The target is a YdhG-like domain-containing protein from Cutibacterium.

Target sequence: MTLDRTIAHATPLDNADLIDAWLAAIPVDANRQRVSDLLNETLRTHPNLVLVWKWNMPMLTDHGSFIASWSASAKHLALAFEAATLDAFTERIIDEGYTRSKKMWQVRWDQPVPWPLIDDMLGHAIEVKKDCTTFWAR

Starting nanobody, numbered sequentially rather than by an antibody scheme: QVQLQESGGGLVQAGGSLRLSCTTSGFTFSNLAVSWFRQAPGEEREFVGRIGALIDITRYADSVKGRFTISRDNAKNTFYLQMNSLKTEDTAVYYCAARAVGSREDYWGQGTQVTVSS

The two are predicted to dock like this:
């Protein structure tokens, strides 16, 4: 008796499949692996964060409120946070050799990924938004 | 040649634990989402749990939540199903199934028997 392929095709699809497809669309294997590794480390270290699919991209949330998102371009890994968290860490971002834009900061692919800084920013964003009841801060 | 091989099945007393392995080979340049299924004699195959391909988000059937955990070791090309607090109802042949990102095709192992005695 052959294994029932119909049951195999009924394997549940969920946000994880959408996020995997989004990660797979990052064109350079090493860059894709960096984004994947960072996302997995984020979820491992902050297990109460929930990854949701919004506006055709993955977003990290806590109790329904936006915390952060990671994305990739040809030149850099982009790390999006809300302005309050970016403002609180701007001096450290610059001192550690990275650059900031209006809604995010960047790690070039030829730079190390500064997990301790990222982790501190995640912790800060989680804390400042702990009582926030909306997706975006006001 | 794509292959999956389950191992780690056996006989265990109720309340005990067992870890199943699913070793993958023949996949290149792809990460795999892996699902575990089980089938008892005379019953339809049932979903047990799943781990994503590039993201380690897991999902479990209600019947095993809190007792079973899926993990992966990429260095060994191996996925694990840790089964704790086993019940006689968990007796089944356990299968792993893998899907590469962007594919609609699943690849299946041949299964490993788990028998839980009371």
């Amino acid at each position: 008796m052959t294994l029932d392929r119909t049951i195999a095709h009924a394997t549940p699809l969920d946000n994880a499949d959408l996020i995997d497809a989004w990660l797979a669309a990052i064109p350079v294997d090493a860059n894709r692996q960096r984004v994947s590794d960072l996302l997995n480390e984020t979820l491992r270290t902050h297990p109460n964060l929930v990854l949701v699919w919004k506006w055709n991209m993955p977003m990290l949330t806590d109790h329904g409120s936006f915390i952060a998102s990671w994305s990739a371009s040809a030149k850099h890994l982009a790390l999006a946070f809300e302005a309050a968290t970016l403002d609180a860490f701007t001096e450290r971002i610059i001192d550690e050799g990275y650059t900031r834009s209006k809604k995010m900061w960047q790690v070039r692919w030829d730079q190390p990924v500064p997990w301790p800084l990222i982790d501190d920013m995640l912790g800060h964003a989680i804390e400042v938004k702990k009582d926030c009841t909306t997706f975006w801060a006001r | 040649q794509v292959q999956l091989q389950e191992s780690g099945g056996g006989l265990v007393q109720a309340g005990g634990s067992l870890r199943l392995s699913c070793t993958t080979s023949g996949f290149t340049f792809s990460n795999l989402a892996v699902s575990w299924f089980r089938q008892a004699p005379g019953e339809e195959r049932e979903f047990v749990g799943r781990i994503g391909a590039l993201i380690d988000i897991t999902r479990y059937a209600d019947s095993v939540k809190g007792r079973f955990t899926i993990s992966r070791d990429n260095a060994k090309n191996t996925f694990y199903l840790q089964m704790n607090s086993l019940k006689t109802e968990d007796t089944a042949v356990y299968y792993c199934a893998a899907r590469a990102v962007g594919s609609r095709e699943d690849y299946w192992g041949q299964g490993t028997q788990v028998t839980v005695s009371s």

All structures and binding effects here are computed by a model, not measured.

Round 1 tries A53G/I57T in the binder's CDR2. Ala53 makes a backbone hydrogen bond to target Asp20, and Ile57 rests on target Ala16 and Leu51. With these edits, predicted affinity falls far below that of the parent, meaning the best design so far. The model finds no reliable placement for the variant, so contacts cannot tell us which edit is responsible. Both are dropped.

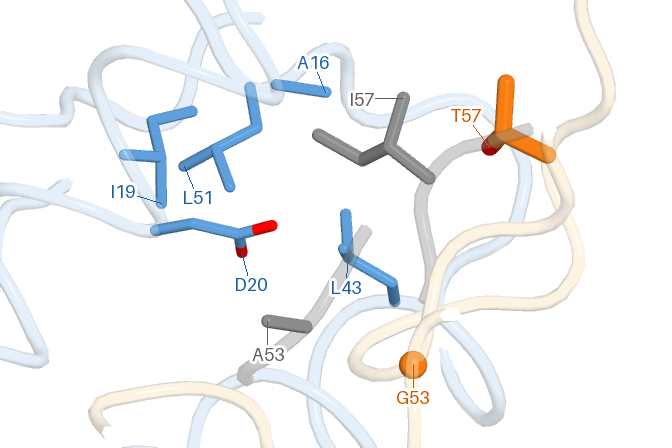
A53G/I57T near target Ala16, Asp20 and Leu51, with old side chains gray, new ones orange and target residues blue. The close-ups each come from a single predicted structure, whose polar contacts are dashed; only those that persist from model to model count as bonds in the text.

Round 2 makes E105Y in CDR3, where Glu105 has no lasting contact with the target. Swapped into the parent, it leaves predicted binding about the same and is not kept. Tyr105 lies against target Ala8, His9 and Ala10, but the pose shifts and binder Ile55 trades target Leu43 and Leu51 for Leu23. The gains and losses may cancel.

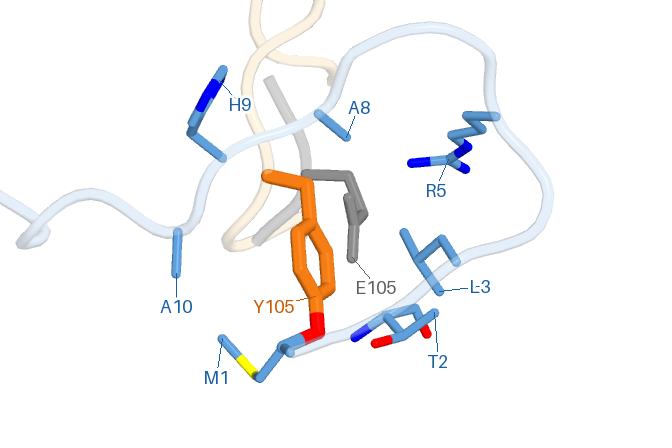
E105Y near target Ala8, His9 and Ala10, with the old binder overlaid on the new pose.

Round 3 takes I57T alone, replacing the side chain that meets target Ala16 and Leu51. If you make this edit, expected binding stays put, so the parent stands. Thr57 only grazes target Leu43. The isoleucine's packing seems dispensable, which points to A53G, alone or in combination, as the trouble in round 1. Glycine may leave the loop too flexible.

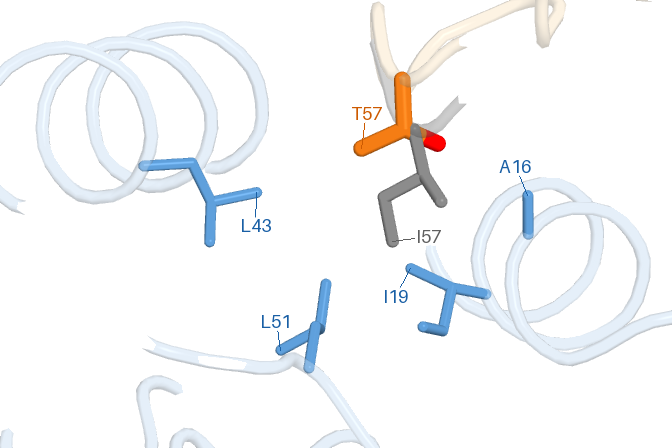
I57T beside target Ala16, Ile19, Leu43 and Leu51.

Round 4 is G52Y/R59T. Binder Gly52 just brushes target Asp20, while Arg59 forms a salt bridge with target Asp14. With this pair, affinity will probably drop sharply, and the parent stays. No dependable pose emerges. A tyrosine may not fit where glycine sat, and threonine cannot replace the charge pairing, but the two effects are not separated.

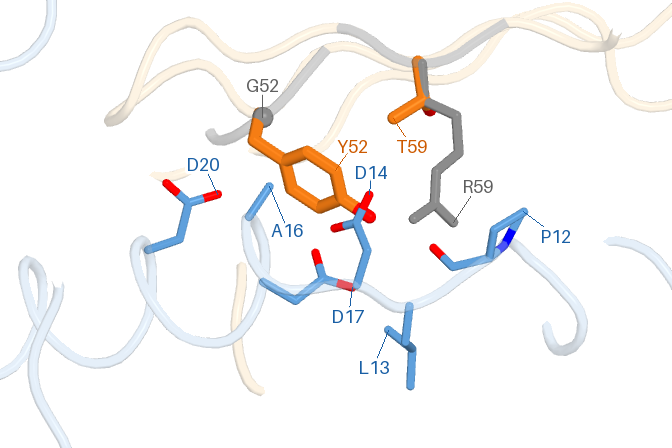
G52Y/R59T overlaid on the parent's pose, near target Asp14, Asp17 and Asp20.

Round 5 combines D56Y/E105Y. Binder Asp56 touches target Asn40 and makes a backbone hydrogen bond to it, while Glu105 has no steady partner. Put into the parent, the pair boosts predicted binding, and both edits carry forward. Tyr56 keeps the Asn40 contacts and Tyr105 leans on target Arg5. Binder Leu54 also gains a backbone hydrogen bond to target Ser36, and Ile57 and Trp108 reach target Leu43 and Thr6, respectively. Since E105Y alone was neutral, the benefit likely comes from replacing Asp56 or from the combination.

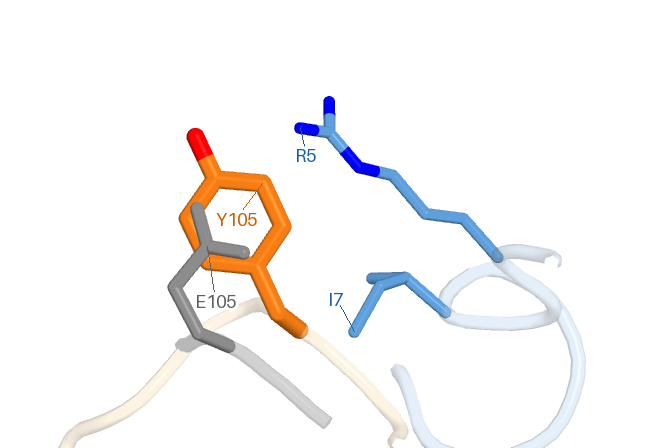
E105Y beside target Arg5 and Ile7.

Round 6 tests I57W, where Ile57 now sits against target Ala16 and Leu43. If you make this edit, modelled binding hardly moves, and the parent is retained. Trp57 covers target Leu43, Val50 and Leu51, but the binder shifts and loses contacts, including that of its Tyr105 with target Arg5. Extra bulk here seems only to redistribute the packing.

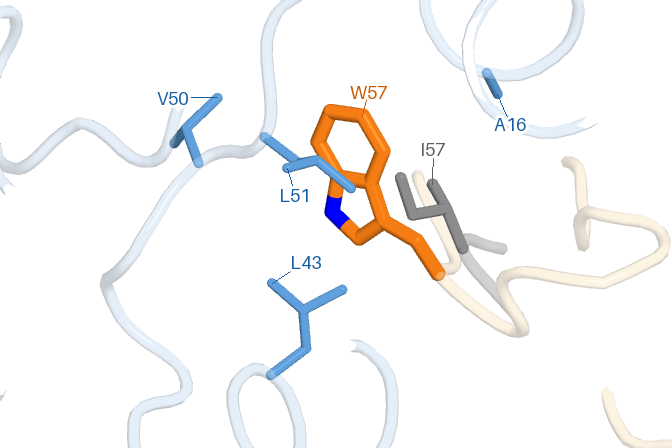
I57W among target Ala16, Leu43, Val50 and Leu51.

Round 7 makes R59I/Y105L, replacing the arginine paired with target Asp14 and the tyrosine on target Arg5. Affinity is predicted to decrease, so neither edit is kept. In a shifted pose, Ile59 meets target Leu13 and Leu105 finds no stable contact. Losing the salt bridge is a plausible cause, though the edits are tested together.

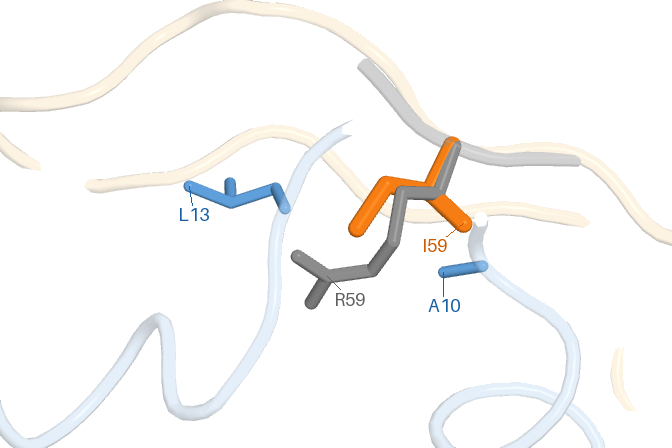
R59I near target Ala10 and Leu13, with the old binder overlaid on the new pose.

Round 8 tries Y56R/Y105V, changing the tyrosines that touch target Asn40 and Arg5. Swapped in, the pair does little to predicted binding, and the parent remains. Arg56 preserves both the packing and the backbone bond with Asn40, while Val105 sits free of the target. Neither ring appears essential, which strengthens the suspicion against R59I in round 7.

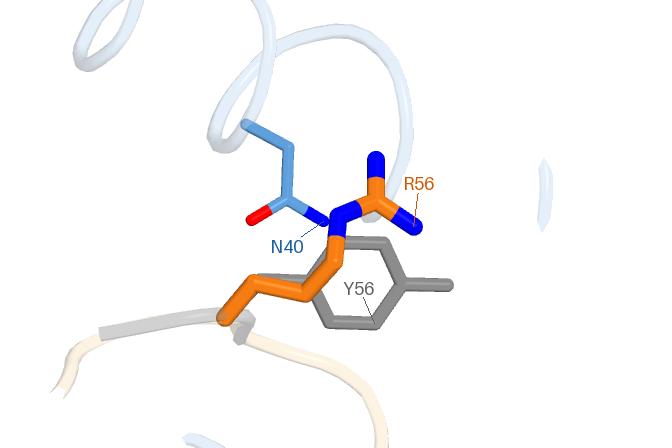
Y56R beside target Asn40.

Round 9 is L54F/R99K. Binder Leu54 lies on target Leu23 and Ala24, with backbone hydrogen bonds to Asp20, Ser36 and Asn40; binder Arg99 has no regular contact. If you make these edits, predicted binding goes up, and this becomes the parent. Phe54 retains those contacts and adds packing against target Asp20 and Arg32, while binder Arg59 gains a salt bridge to target Asp17. Lys99 stays unengaged. The broader ring plausibly covers the helical surface better, although a contribution from R99K cannot be excluded.

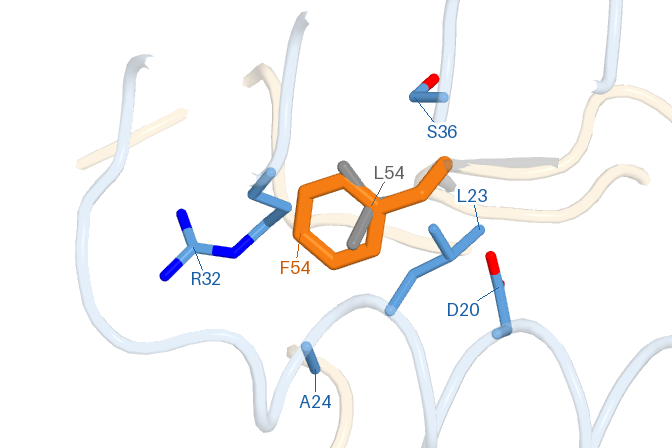
L54F among target Asp20, Leu23, Ala24, Arg32 and Ser36.

Round 10 makes G52Y/F54W. Gly52 lies at the edge of target Asp20, and Phe54 spans target Asp20, Leu23, Ala24 and Arg32. With both edits, expected affinity plunges, and the parent stands. The model cannot settle on a pose. Both variants carrying Tyr52 behave this way, suggesting crowding there, so the effect of tryptophan itself remains unknown.

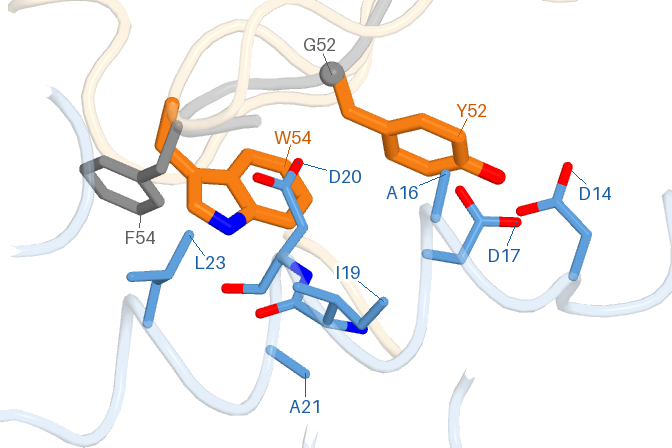
G52Y/F54W overlaid on the parent's pose, near target Asp17, Asp20 and Leu23.

Round 11 tests Y56S/R59H. Tyr56 contacts target Asn40, while Arg59 bridges target Asp14 and Asp17 and touches Ala16. In the parent, this pair severely impairs predicted binding and is discarded. The pose moves, Ser56 hydrogen bonds to Asn40 without packing against it, and His59 holds no steady contact. Histidine is shorter than arginine and mostly neutral, so it probably serves those aspartates poorly, though the smaller serine may also cost something.

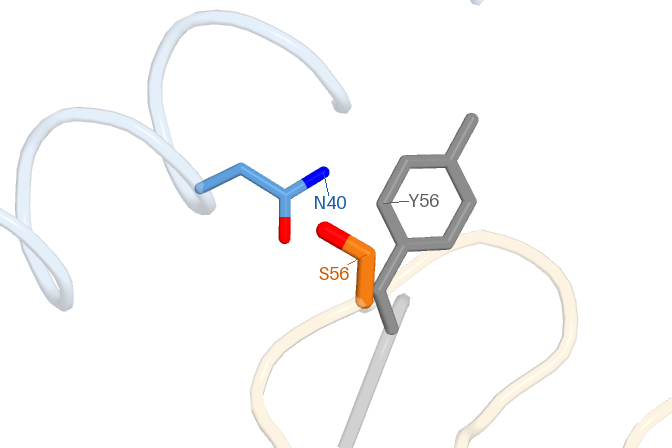
Y56S beside target Asn40.

Round 12 makes K99S, at a CDR3 residue with no persistent target contact. If you make this edit, computed binding improves, and it carries forward. Ser99 does not engage the target either. Elsewhere, binder Phe37 picks up target Thr11, binder Asp106 exchanges contacts with target Thr6 and Ala8 for a hydrogen bond to the Ala10 backbone, and binder Tyr107 leaves target Arg5. The effect may be indirect, through loop shape, but the contacts do not clearly explain it.

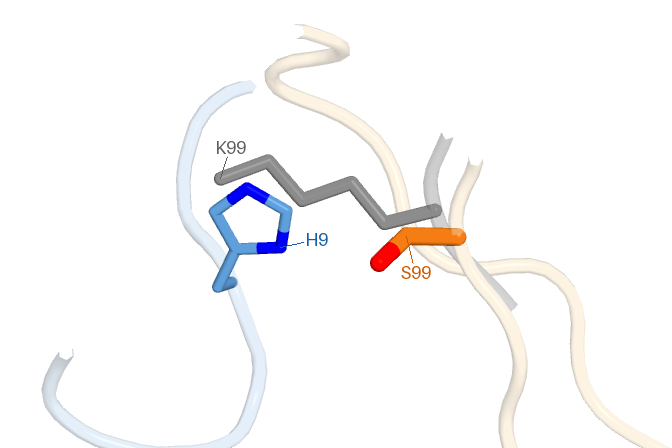
K99S near target His9.

Round 13 is F54K/Y56H, replacing the ring over target Leu23 and Ala24 and the ring against target Asn40. With these edits, affinity will probably fall steeply, so the parent is unchanged. There is no trustworthy pose to inspect. Lysine would put a positive charge on a partly nonpolar patch beside target Arg32, a likely mismatch, but Y56H could share the blame.

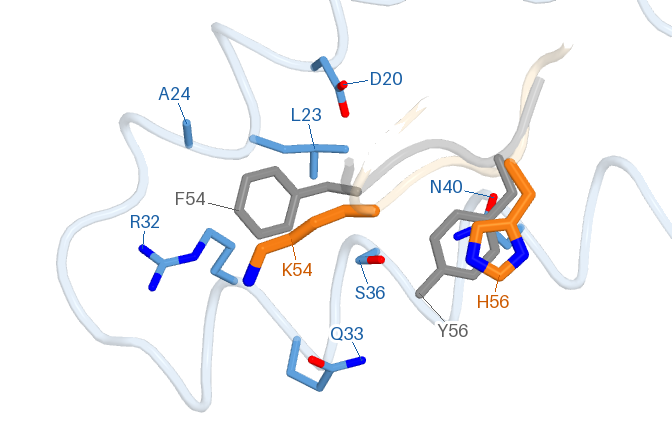
F54K/Y56H overlaid on the parent's pose, near target Leu23, Ala24, Arg32 and Asn40.

Round 14 tries I55T/R104V. Ile55 nestles among target Ala16, Ile19, Asp20, Leu39, Leu43 and Leu51, and Arg104 bonds backbone to backbone with target Ala8. Swapped into the parent, the pair greatly weakens predicted binding and is dropped. Thr55 keeps a backbone bond to Asp20 but none of the packing, and Val104 only skims target Ile7 and Ala8. Binder Tyr56 also loses its backbone bond to target Asn40. A smaller, polar residue in a hydrophobic pocket is the likelier cause, though it is not isolated.

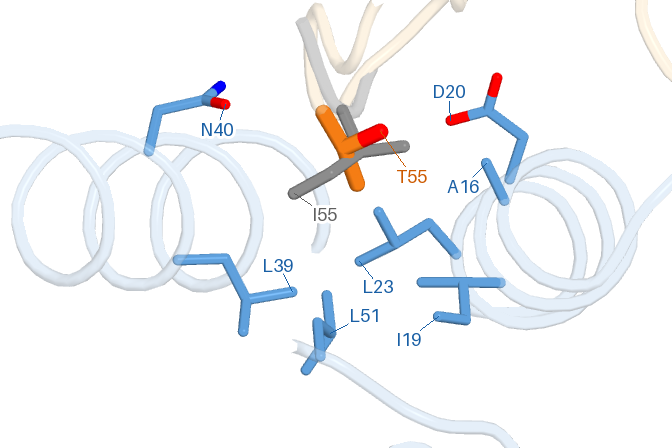
I55T among target Ala16, Ile19, Asp20, Leu39 and Leu51.

Round 15 makes S99R/R104E. Ser99 has no steady partner, and Arg104 has its backbone bond to target Ala8. If you make these edits, expected binding stays about level, and the parent is kept. Arg99 lightly brushes target His9, Ala10 and Leu13, while Glu104 scarcely reaches Ala8. Such loose contacts may explain why the charge changes are tolerated, unless their effects offset each other.

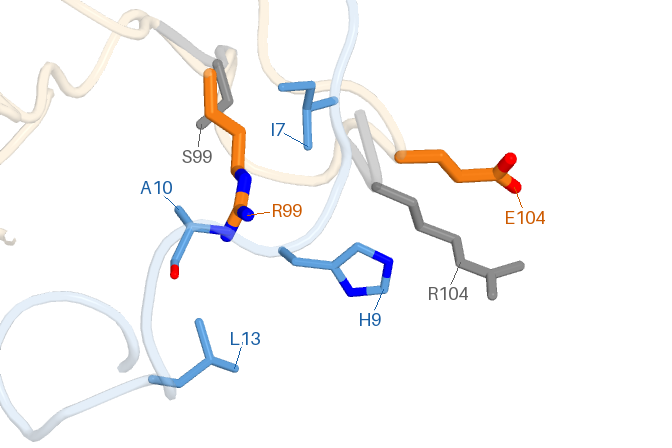
S99R/R104E near target Ile7, His9, Ala10 and Leu13.

The best design overall comes from round 12. It carries L54F/D56Y/R99S/E105Y relative to the start and is predicted to bind far better.

Final sequence: QVQLQESGGGLVQAGGSLRLSCTTSGFTFSNLAVSWFRQAPGEEREFVGRIGAFIYITRYADSVKGRFTISRDNAKNTFYLQMNSLKTEDTAVYYCAASAVGSRYDYWGQGTQVTVSS

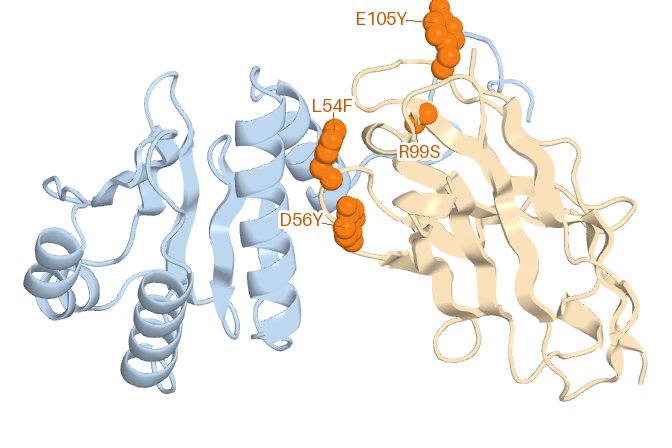
The final complex, with the target pale blue, the binder pale orange and side chains that differ from the start as orange spheres.

For this target, the predictions favor a binder anchored through CDR2. That means phenylalanine at 54 over target Leu23, Ala24 and Arg32, and a hydrophobic side chain such as isoleucine at 55 in the pocket around target Ile19, Leu39, Leu43 and Leu51. Keep binder Arg59 facing target Asp14 and Asp17, along with the untested Arg50 salt bridge to Asp17. Preserve Gly52, Ala53 and the loop's backbone bonds to target Asp20, Ser36 and Asn40.

Binder position 56 appears to suit a long side chain, tyrosine or arginine, against target Asn40. Positions 57 and 105 are more forgiving, and serine is favored over lysine at 99. On evidence from paired edits, the things to avoid are bulk at 52, glycine at 53, positive charge at 54, a small polar residue at 55 and loss of the arginine at 59.